# Substitutions in a minibinder against a Dictyoglomus acyltransferase

Target, a phospholipid/glycerol acyltransferase from Dictyoglomus: MKRRKYSTKFQFFVYKSIAGVIKVLLKRIYKLEINGLENVPLEGPVIIAPNHRSSLDVLAIAVSLPRPIKALGKVERFKYPLLGRFAQYLGGIPVERGHADLSAVKGGIEVLKRGEILLIFPEGTRLRLEKKDIKPKRGIGYFAAKMKVPVVPTAIIGADCIWPPEKKLPALKGRIKVIFLQPVYYEGEPDRIKEEEFTNKIMSQIEEVLRRESLNHEAN

Starting binder, 90 residues: MSLIERYALSLYQSVVRFAETGDVDEESGRILASLNSREFFQVLQEMKDLAAENGRDVDSFLDDFERFFRRLAREGFLAEDDADAMIYFA

Here is the predicted structure of the unmutated complex.
Amino acid sequence: MKRRKYSTKFQFFVYKSIAGVIKVLLKRIYKLEINGLENVPLEGPVIIAPNHRSSLDVLAIAVSLPRPIKALGKVERFKYPLLGRFAQYLGGIPVERGHADLSAVKGGIEVLKRGEILLIFPEGTRLRLEKKDIKPKRGIGYFAAKMKVPVVPTAIIGADCIWPPEKKLPALKGRIKVIFLQPVYYEGEPDRIKEEEFTNKIMSQIEEVLRRESLNHEAN
Amino acid sequence: MSLIERYALSLYQSVVRFAETGDVDEESGRILASLNSREFFQVLQEMKDLAAENGRDVDSFLDDFERFFRRLAREGFLAEDDADAMIYFA
């Protein structure tokens, strides 16, 4: 006989409620603008690949999407109870300090196998070991090639001005824009060099949008 | 020699043998399964250093390493999800 526990549906409802509150706050305070949401598939496994410059990046993306996400790697822990619990849910892939990077990759693969959205910064997870930087050269291309899932490059504009990673508190004003680009698919057999090239392609598409948005601001 | 250095040497030699003959050994799978993430990264770096010291192209060695891991998983000497995670960082 099973004892009643909080159901997955209840946890999902709590997630959506908190995300809704955060979305309203970001729209009111930071005038959150969301473009290209039609580029994100409504169902099935998807990789969201954003630029990363702010403590707000994962939160801004999460509240912009109609589907829950899980982030690969360490999600910023916040000192506020509800915001911290929401951020912890987004990083539901277990990552232990110093020794859990292999577990994180396994967890990311499992998220995609379940048909869910995985958020991966294009360069992937880095590891510091005795002053050496161990960087997976393939980055996001490994997951794209292995899992055969769409990758949605995502540009986040303005969040770094509001809450750069070196600051403990966000600024009191600013603007955030989230742009989801057209999905990109890895084609062909898995290959380490092609996977690296795929990652570079994703990075270049994001950088082009960031540059275009900077020119648009100057024109106005 | 440290334990990490012994494991790295053993695995390096197994990868080189695999590249030459196609043979894999169950002991390599046991060694890899015994490593936590920190130990694995130390072993991986030592294997890269060994490849460079012996005049091998490190990128070519890493391709052999990936095939070796996939072969260990196919033979059942290493869990498939462990192999996948290790390949990502190689």
């Amino acid at each position: 006989m099973k004892r009643r526990k909080y159901s997955t549906k209840f946890q999902f409802f709590v997630y959506k409620s908190i995300a809704g509150v955060i979305k309203v706050l970001l729209k009111r305070i930071y005038k959150l603008e969301i473009n290209g949401l039609e580029n994100v598939p409504l169902e099935g496994p998807v990789i969201i690949a954003p630029n990363h410059r702010s403590s707000l990046d994962v939160l801004a993306i999460a509240v912009s999407l109609p589907r829950p996400i899980k982030a690969l790697g360490k999600v910023e822990r916040f000192k506020y109870p509800l915001l911290g619990r929401f951020a912890q849910y987004l990083g539901g892939i277990p990552v232990e300090r110093g020794h859990a990077d292999l577990s994180a990759v396994k967890g990311g693969i499992e998220v995609l196998k379940r048909g869910e959205i995985l958020l991966i910064f294009p360069e992937g997870t880095r590891l510091r070991l005795e002053k050496k930087d161990i960087k997976p050269k393939r980055g996001i291309g490994y997951f794209a090639a292995k899992m055969k899932v769409p990758v949605v490059p995502t540009a986040i504009i303005g969040a770094d001005c509001i809450w750069p990673p070196e600051k403990k508190l966000p600024a009191l004003k600013g603007r955030i824009k989230v742009i989801f680009l057209q999905p990109v698919y890895y084609e062909g057999e898995p290959d380490r060099i092609k996977e690296e090239e795929f990652t570079n392609k994703i990075m270049s598409q994001i950088e082009e949008v960031l540059r275009r948005e900077s020119l648009n601001h100057e024109a106005n | 020699m440290s334990l990490i250095e012994r494991y790295a040497l053993s695995l390096y030699q197994s990868v080189v043998r695999f590249a030459e003959t196609g043979d894999v050994d169950e002991e390599s799978g046991r060694i890899l399964a015994s490593l936590n993430s920190r130990e694995f990264f130390q072993v991986l770096q030592e294997m890269k250093d060994l490849a460079a010291e012996n005049g091998r192209d490190v990128d070519s060695f890493l391709d052999d390493f990936e095939r070796f891991f996939r072969r260990l998983a196919r033979e059942g000497f290493l869990a498939e999800d462990d192999a996948d995670a290790m390949i990502y960082f190689a």

The target site combines nonpolar and aromatic residues, including L102, V105, I134, Y142 and F143, with positively charged K106, R138, K146 and R192. The binder faces it with helices 3, 4 and 5. Residues numbered up to 90 below belong to the binder, and higher numbers to the target. All structures and binding changes are computed predictions, not laboratory measurements.

## 1. Positions 38 and 84

Can I order R to T at position 38 with D to W at position 84 without worrying about losing binding?

Result: No, predicted binding drops. On helix 5, W84 rests against target I109, Y142 and K146 but cannot keep aspartate's salt bridge to K146. On helix 3, T38 gives up arginine's contact with target L129. Either loss could outweigh the added aromatic packing.

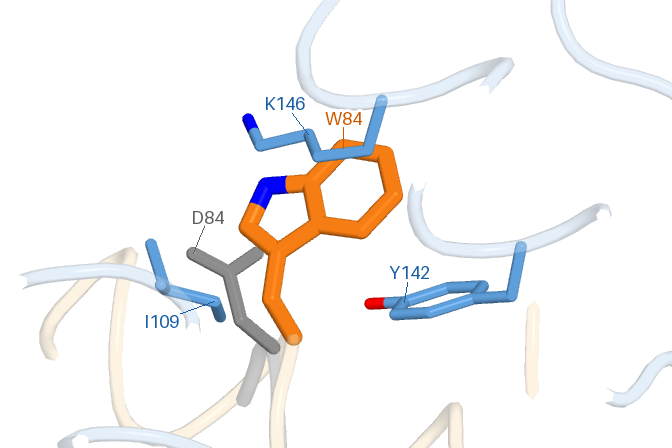
D to W at position 84 beside target I109, Y142 and K146, with the old side chain gray, the new one orange and target residues blue. Dashes in these pictures mark polar contacts in a single prediction; the text counts only contacts that most of the models share.

## 2. Positions 88 and 89

Does Y to I at position 88 with F to K at position 89 enhance binding?

Result: No, it greatly reduces predicted binding. The original helix 5 rings together cover target L102, V105, P136, Y142 and F143. The variant cannot be placed reliably, but a smaller side chain and a charged one probably suit this largely nonpolar surface poorly.

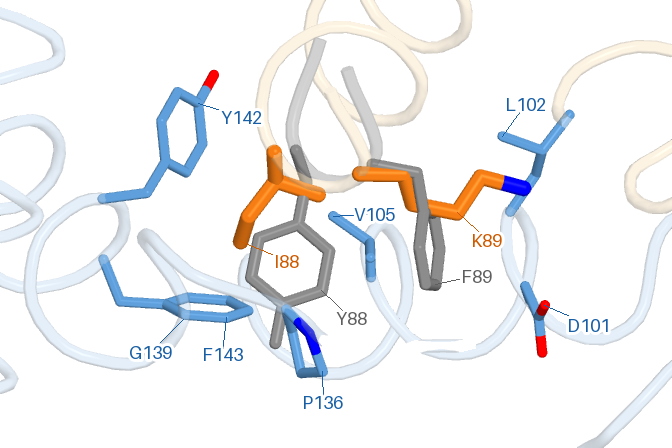
Y to I at position 88 and F to K at position 89, with target L102, V105, P136, Y142 and F143.

## 3. Position 86

Is the variant with M to R at position 86 going to bind worse?

Result: Yes, far worse in the prediction. M86 on helix 5 lies against target L102, and with arginine no dependable binding arrangement emerges. A charge beside that leucine is plausibly unfavorable.

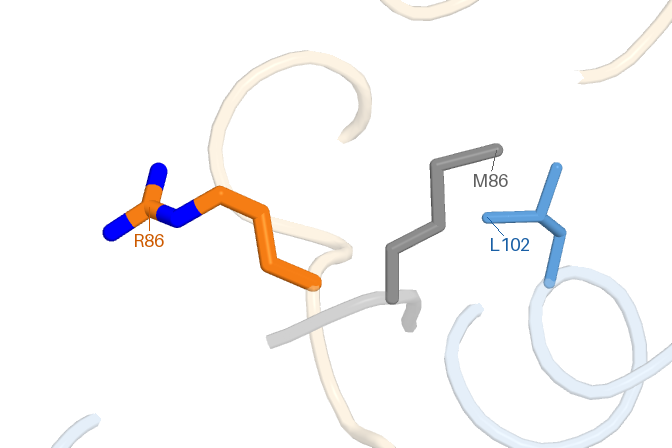
M to R at position 86, with target L102.

## 4. Positions 63 and 84

I'm considering D to N at position 63 with D to G at position 84. Does this variant bind better or worse than the best design so far?

Result: Worse; modelled binding drops. N63 on helix 4 trades a salt bridge with target R192 for a hydrogen bond. G84 keeps the backbone hydrogen bond to target Y142 but loses the K146 bridge. The missing charges may be responsible, and glycine can also destabilize a helix.

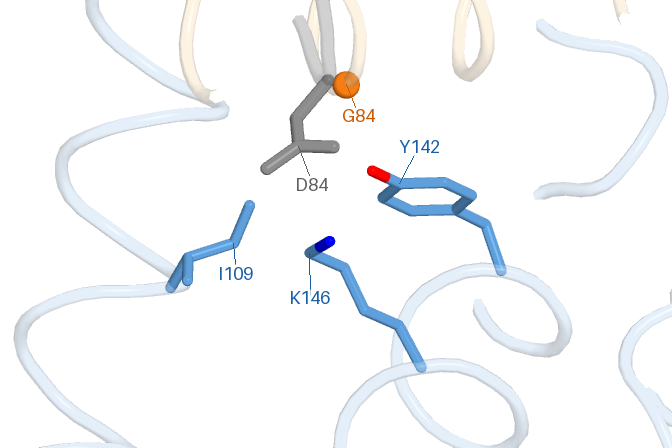
D to G at position 84, with target I109, Y142 and K146.

## 5. Positions 66 and 90

Does E to D at position 66 with A to V at position 90 give tighter binding than the best design so far?

Result: Yes, predicted binding is tighter, and both substitutions carry forward. D66 on helix 4 keeps the salt bridge to target R138 with a shorter side chain. Terminal V90 makes a backbone hydrogen bond to target R192, where alanine has no lasting contact. Binder F41, L62 and R70 also gain contacts, suggesting a broader adjustment in fit.

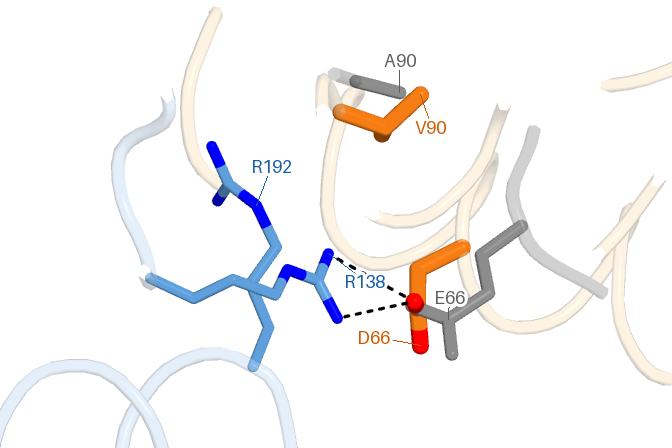
E to D at position 66 and A to V at position 90, with target R138 and R192.

## 6. Positions 37 and 80

If we swap S to W at position 37 and E to W at position 80, does the binder hold on any differently?

Result: Yes, its predicted hold is far weaker. S37 on helix 3 sits against target L102, while E80 on helix 5 pairs with target K146. The variant's placement is uncertain, so crowding at 37 and the lost charge at 80 are only possible explanations.

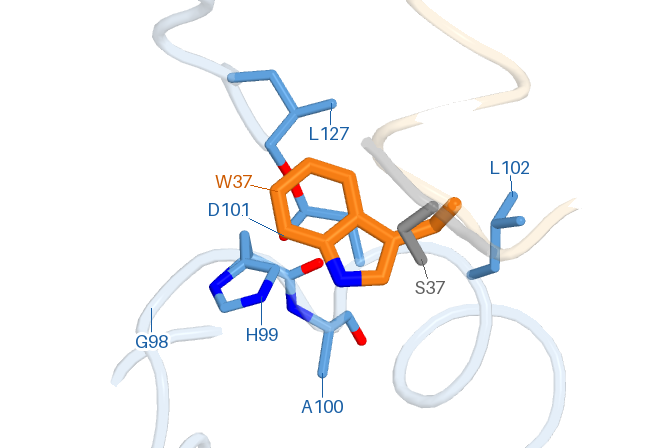
S to W at position 37, overlaid on the earlier design's pose, with target H99, D101, L102 and L127.

## 7. Positions 62 and 81

Can I order L to W at position 62 with D to E at position 81 without risking binding?

Result: Yes, binding is expected to improve, and both substitutions are kept. W62 on helix 4 contacts target R192 as leucine does, and its broad ring may suit arginine better. Either acid at 81 on helix 5 only grazes target K106. The contacts do not settle the cause, especially as binder R70 and E80 lose salt bridges.

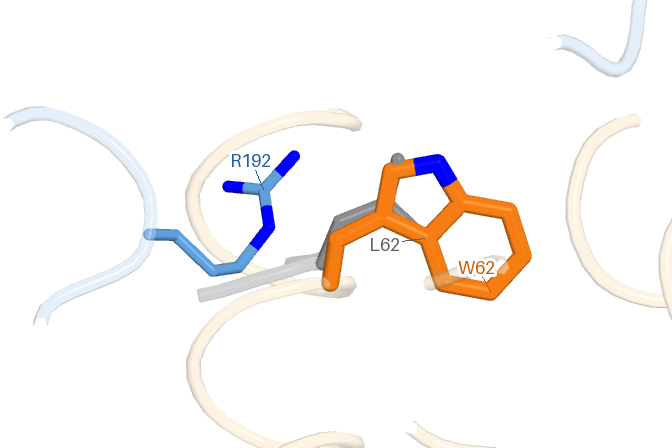
L to W at position 62, with target R192.

## 8. Positions 84 and 86

Does D to Q at position 84 with M to Y at position 86 enhance binding?

Result: No, computed binding falls sharply. Q84 hydrogen-bonds to target Y142 and touches K146, but lacks aspartate's salt bridge. Y86 still meets target L102, with a bulkier, stiffer side chain than methionine. Lost charge, poorer shape or both could account for the fall.

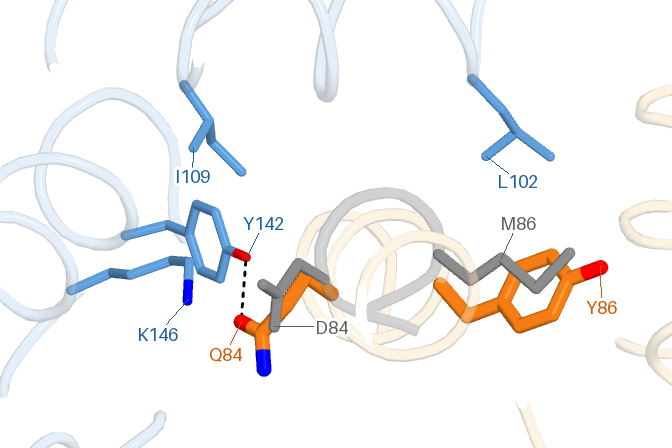
D to Q at position 84 and M to Y at position 86, with target L102, I109, Y142 and K146.

## 9. Position 41

Is the variant with F to M at position 41 going to bind worse?

Result: No, it is predicted to bind better and becomes the best design so far. This helix 3 position exchanges contacts with target L127 and L129 for one with D133, while binder K48 gains contact with target I134. A flexible, unbranched chain may let the helix settle more favorably against this target loop.

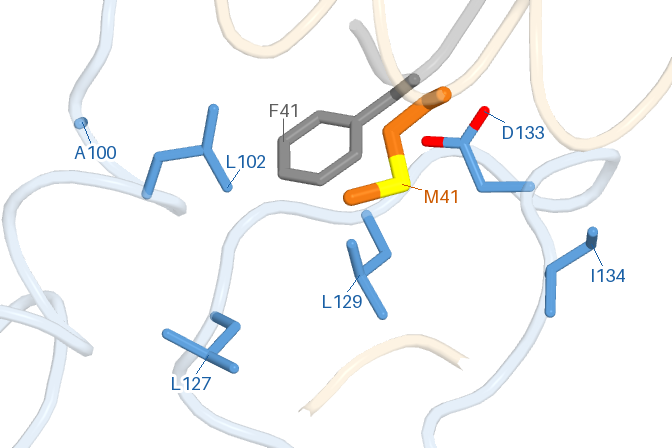
F to M at position 41, with target L127, L129, D133 and I134.

## 10. Positions 59 and 63

I'm weighing D to L at position 59 with D to A at position 63. Is binding better or worse than in the best design so far?

Result: Much worse; predicted binding drops steeply. Both helix 4 positions loosen their ties to target R192: L59 loses a backbone hydrogen bond, and A63 loses the salt bridge. Nonpolar replacements here appear to serve that arginine poorly.

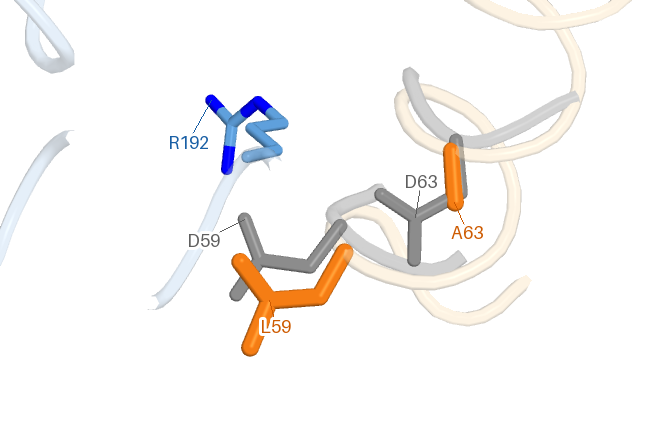
D to L at position 59 and D to A at position 63, with target R192.

## 11. Positions 41 and 86

Does M to L at position 41 with M to R at position 86 give tighter binding?

Result: No, modelled binding is far weaker. L41 touches target L127 and I134 instead of D133, and binder F40, L44 and K48 lose contacts. R86 still reaches target L102. Arginine's effect alone in variant 3 makes it a likely cause, though leucine may contribute.

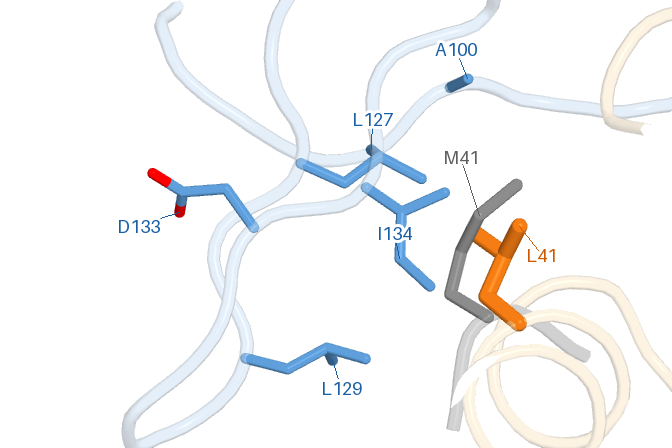
M to L at position 41, with target L127, L129, D133 and I134.

## 12. Position 41

If we swap M to Q at position 41, does the binder hold on any differently?

Result: Not really; predicted binding is about the same, and M41 stays. Glutamine preserves the contact with target D133 and adds a hydrogen bond to the I134 backbone. Both side chains are flexible and of similar length, suggesting that shape matters more than polarity here.

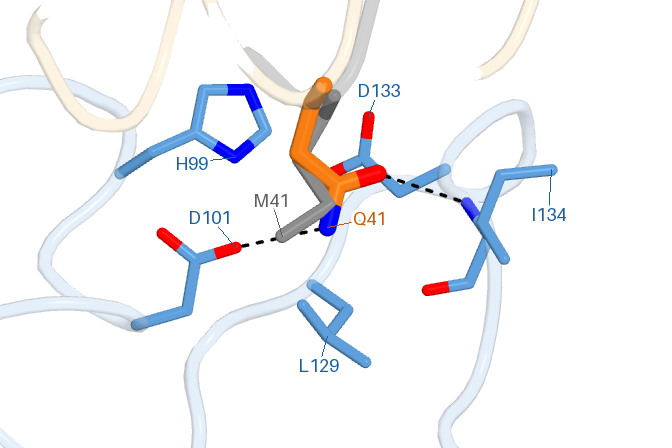
M to Q at position 41, with target L129, D133 and I134.

## 13. Positions 63 and 82

Can I order D to K at position 63 with D to E at position 82 without worrying about binding?

Result: No, binding is expected to drop greatly. E82 on helix 5 retains the salt bridge to target K106, whereas K63 loses the one to R192. Binder M41 and K48 lose contacts, and D59 switches from target R192 to K137. The charge reversal at 63 seems the likelier cause.

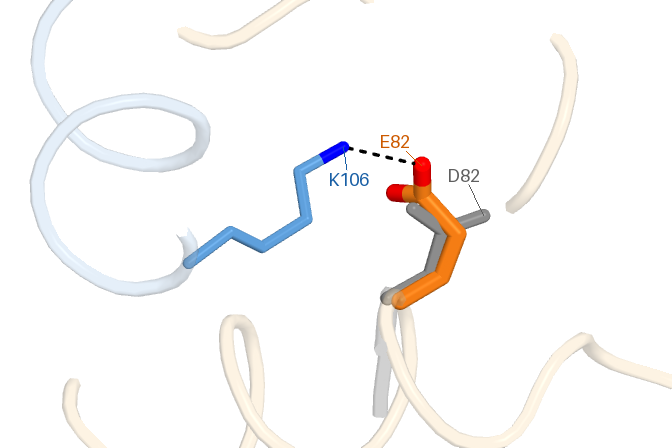
D to E at position 82, with target K106.

## 14. Positions 36 and 89

Does N to Y at position 36 with F to N at position 89 enhance binding?

Result: No, predicted binding is greatly reduced. Loop residue N36 only brushes target L102, while F89 nestles against L102 and V105. The variant yields no trustworthy complex. Losing the ring is a plausible cause, consistent with variant 2, but the added tyrosine cannot be excluded.

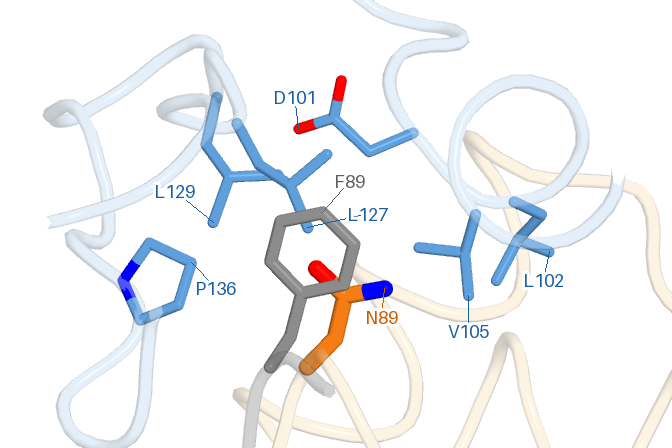
F to N at position 89, with target D101, L102, V105 and P136.

## 15. Positions 36 and 42

Is the variant with N to S at position 36 and Q to R at position 42 going to bind worse?

Result: No, it is predicted to bind about equally, and neither substitution is kept. Position 36 trades a glancing contact with target L102 for one with E96. Neither residue at 42 on helix 3 engages the target consistently, so both positions appear peripheral.

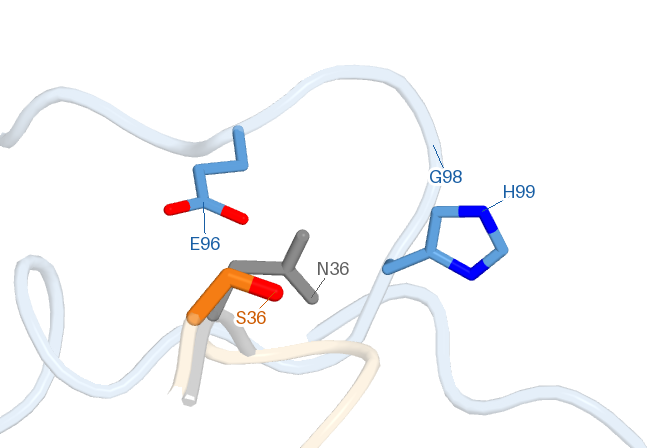
N to S at position 36, with target E96, G98 and H99.

## What this target wants from a binder

The best design overall is variant 9: MSLIERYALSLYQSVVRFAETGDVDEESGRILASLNSREFMQVLQEMKDLAAENGRDVDSFWDDFDRFFRRLAREGFLAEEDADAMIYFV

It carries M41, W62, D66, E81 and V90. Its interface is modelled with confidence, and its predicted binding is far better than the starting design's.

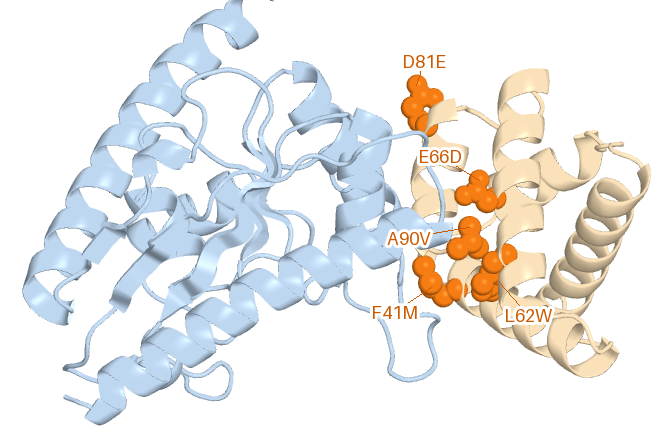
The final complex, with the target pale blue, the binder pale orange and side chains that differ from the start as orange spheres.

The predictions favor nonpolar packing from helix 5: A85, M86, Y88 and F89 against the target surface around L102, V105, Y142 and F143. They also favor acids facing the target's positive charges, pairing D63 with R192, D66 with R138, D82 with K106 and D84 with K146. Aromatic W62 and backbone hydrogen bonds from D59 and V90 further engage target R192. On helix 3, they favor flexible methionine or glutamine at 41, and possibly a small residue at 37.

The clearest thing to avoid is arginine at 86. The predictions also discourage removing the rings at 88 and 89 or the negative charges at 63 and 84, although that evidence comes from paired substitutions.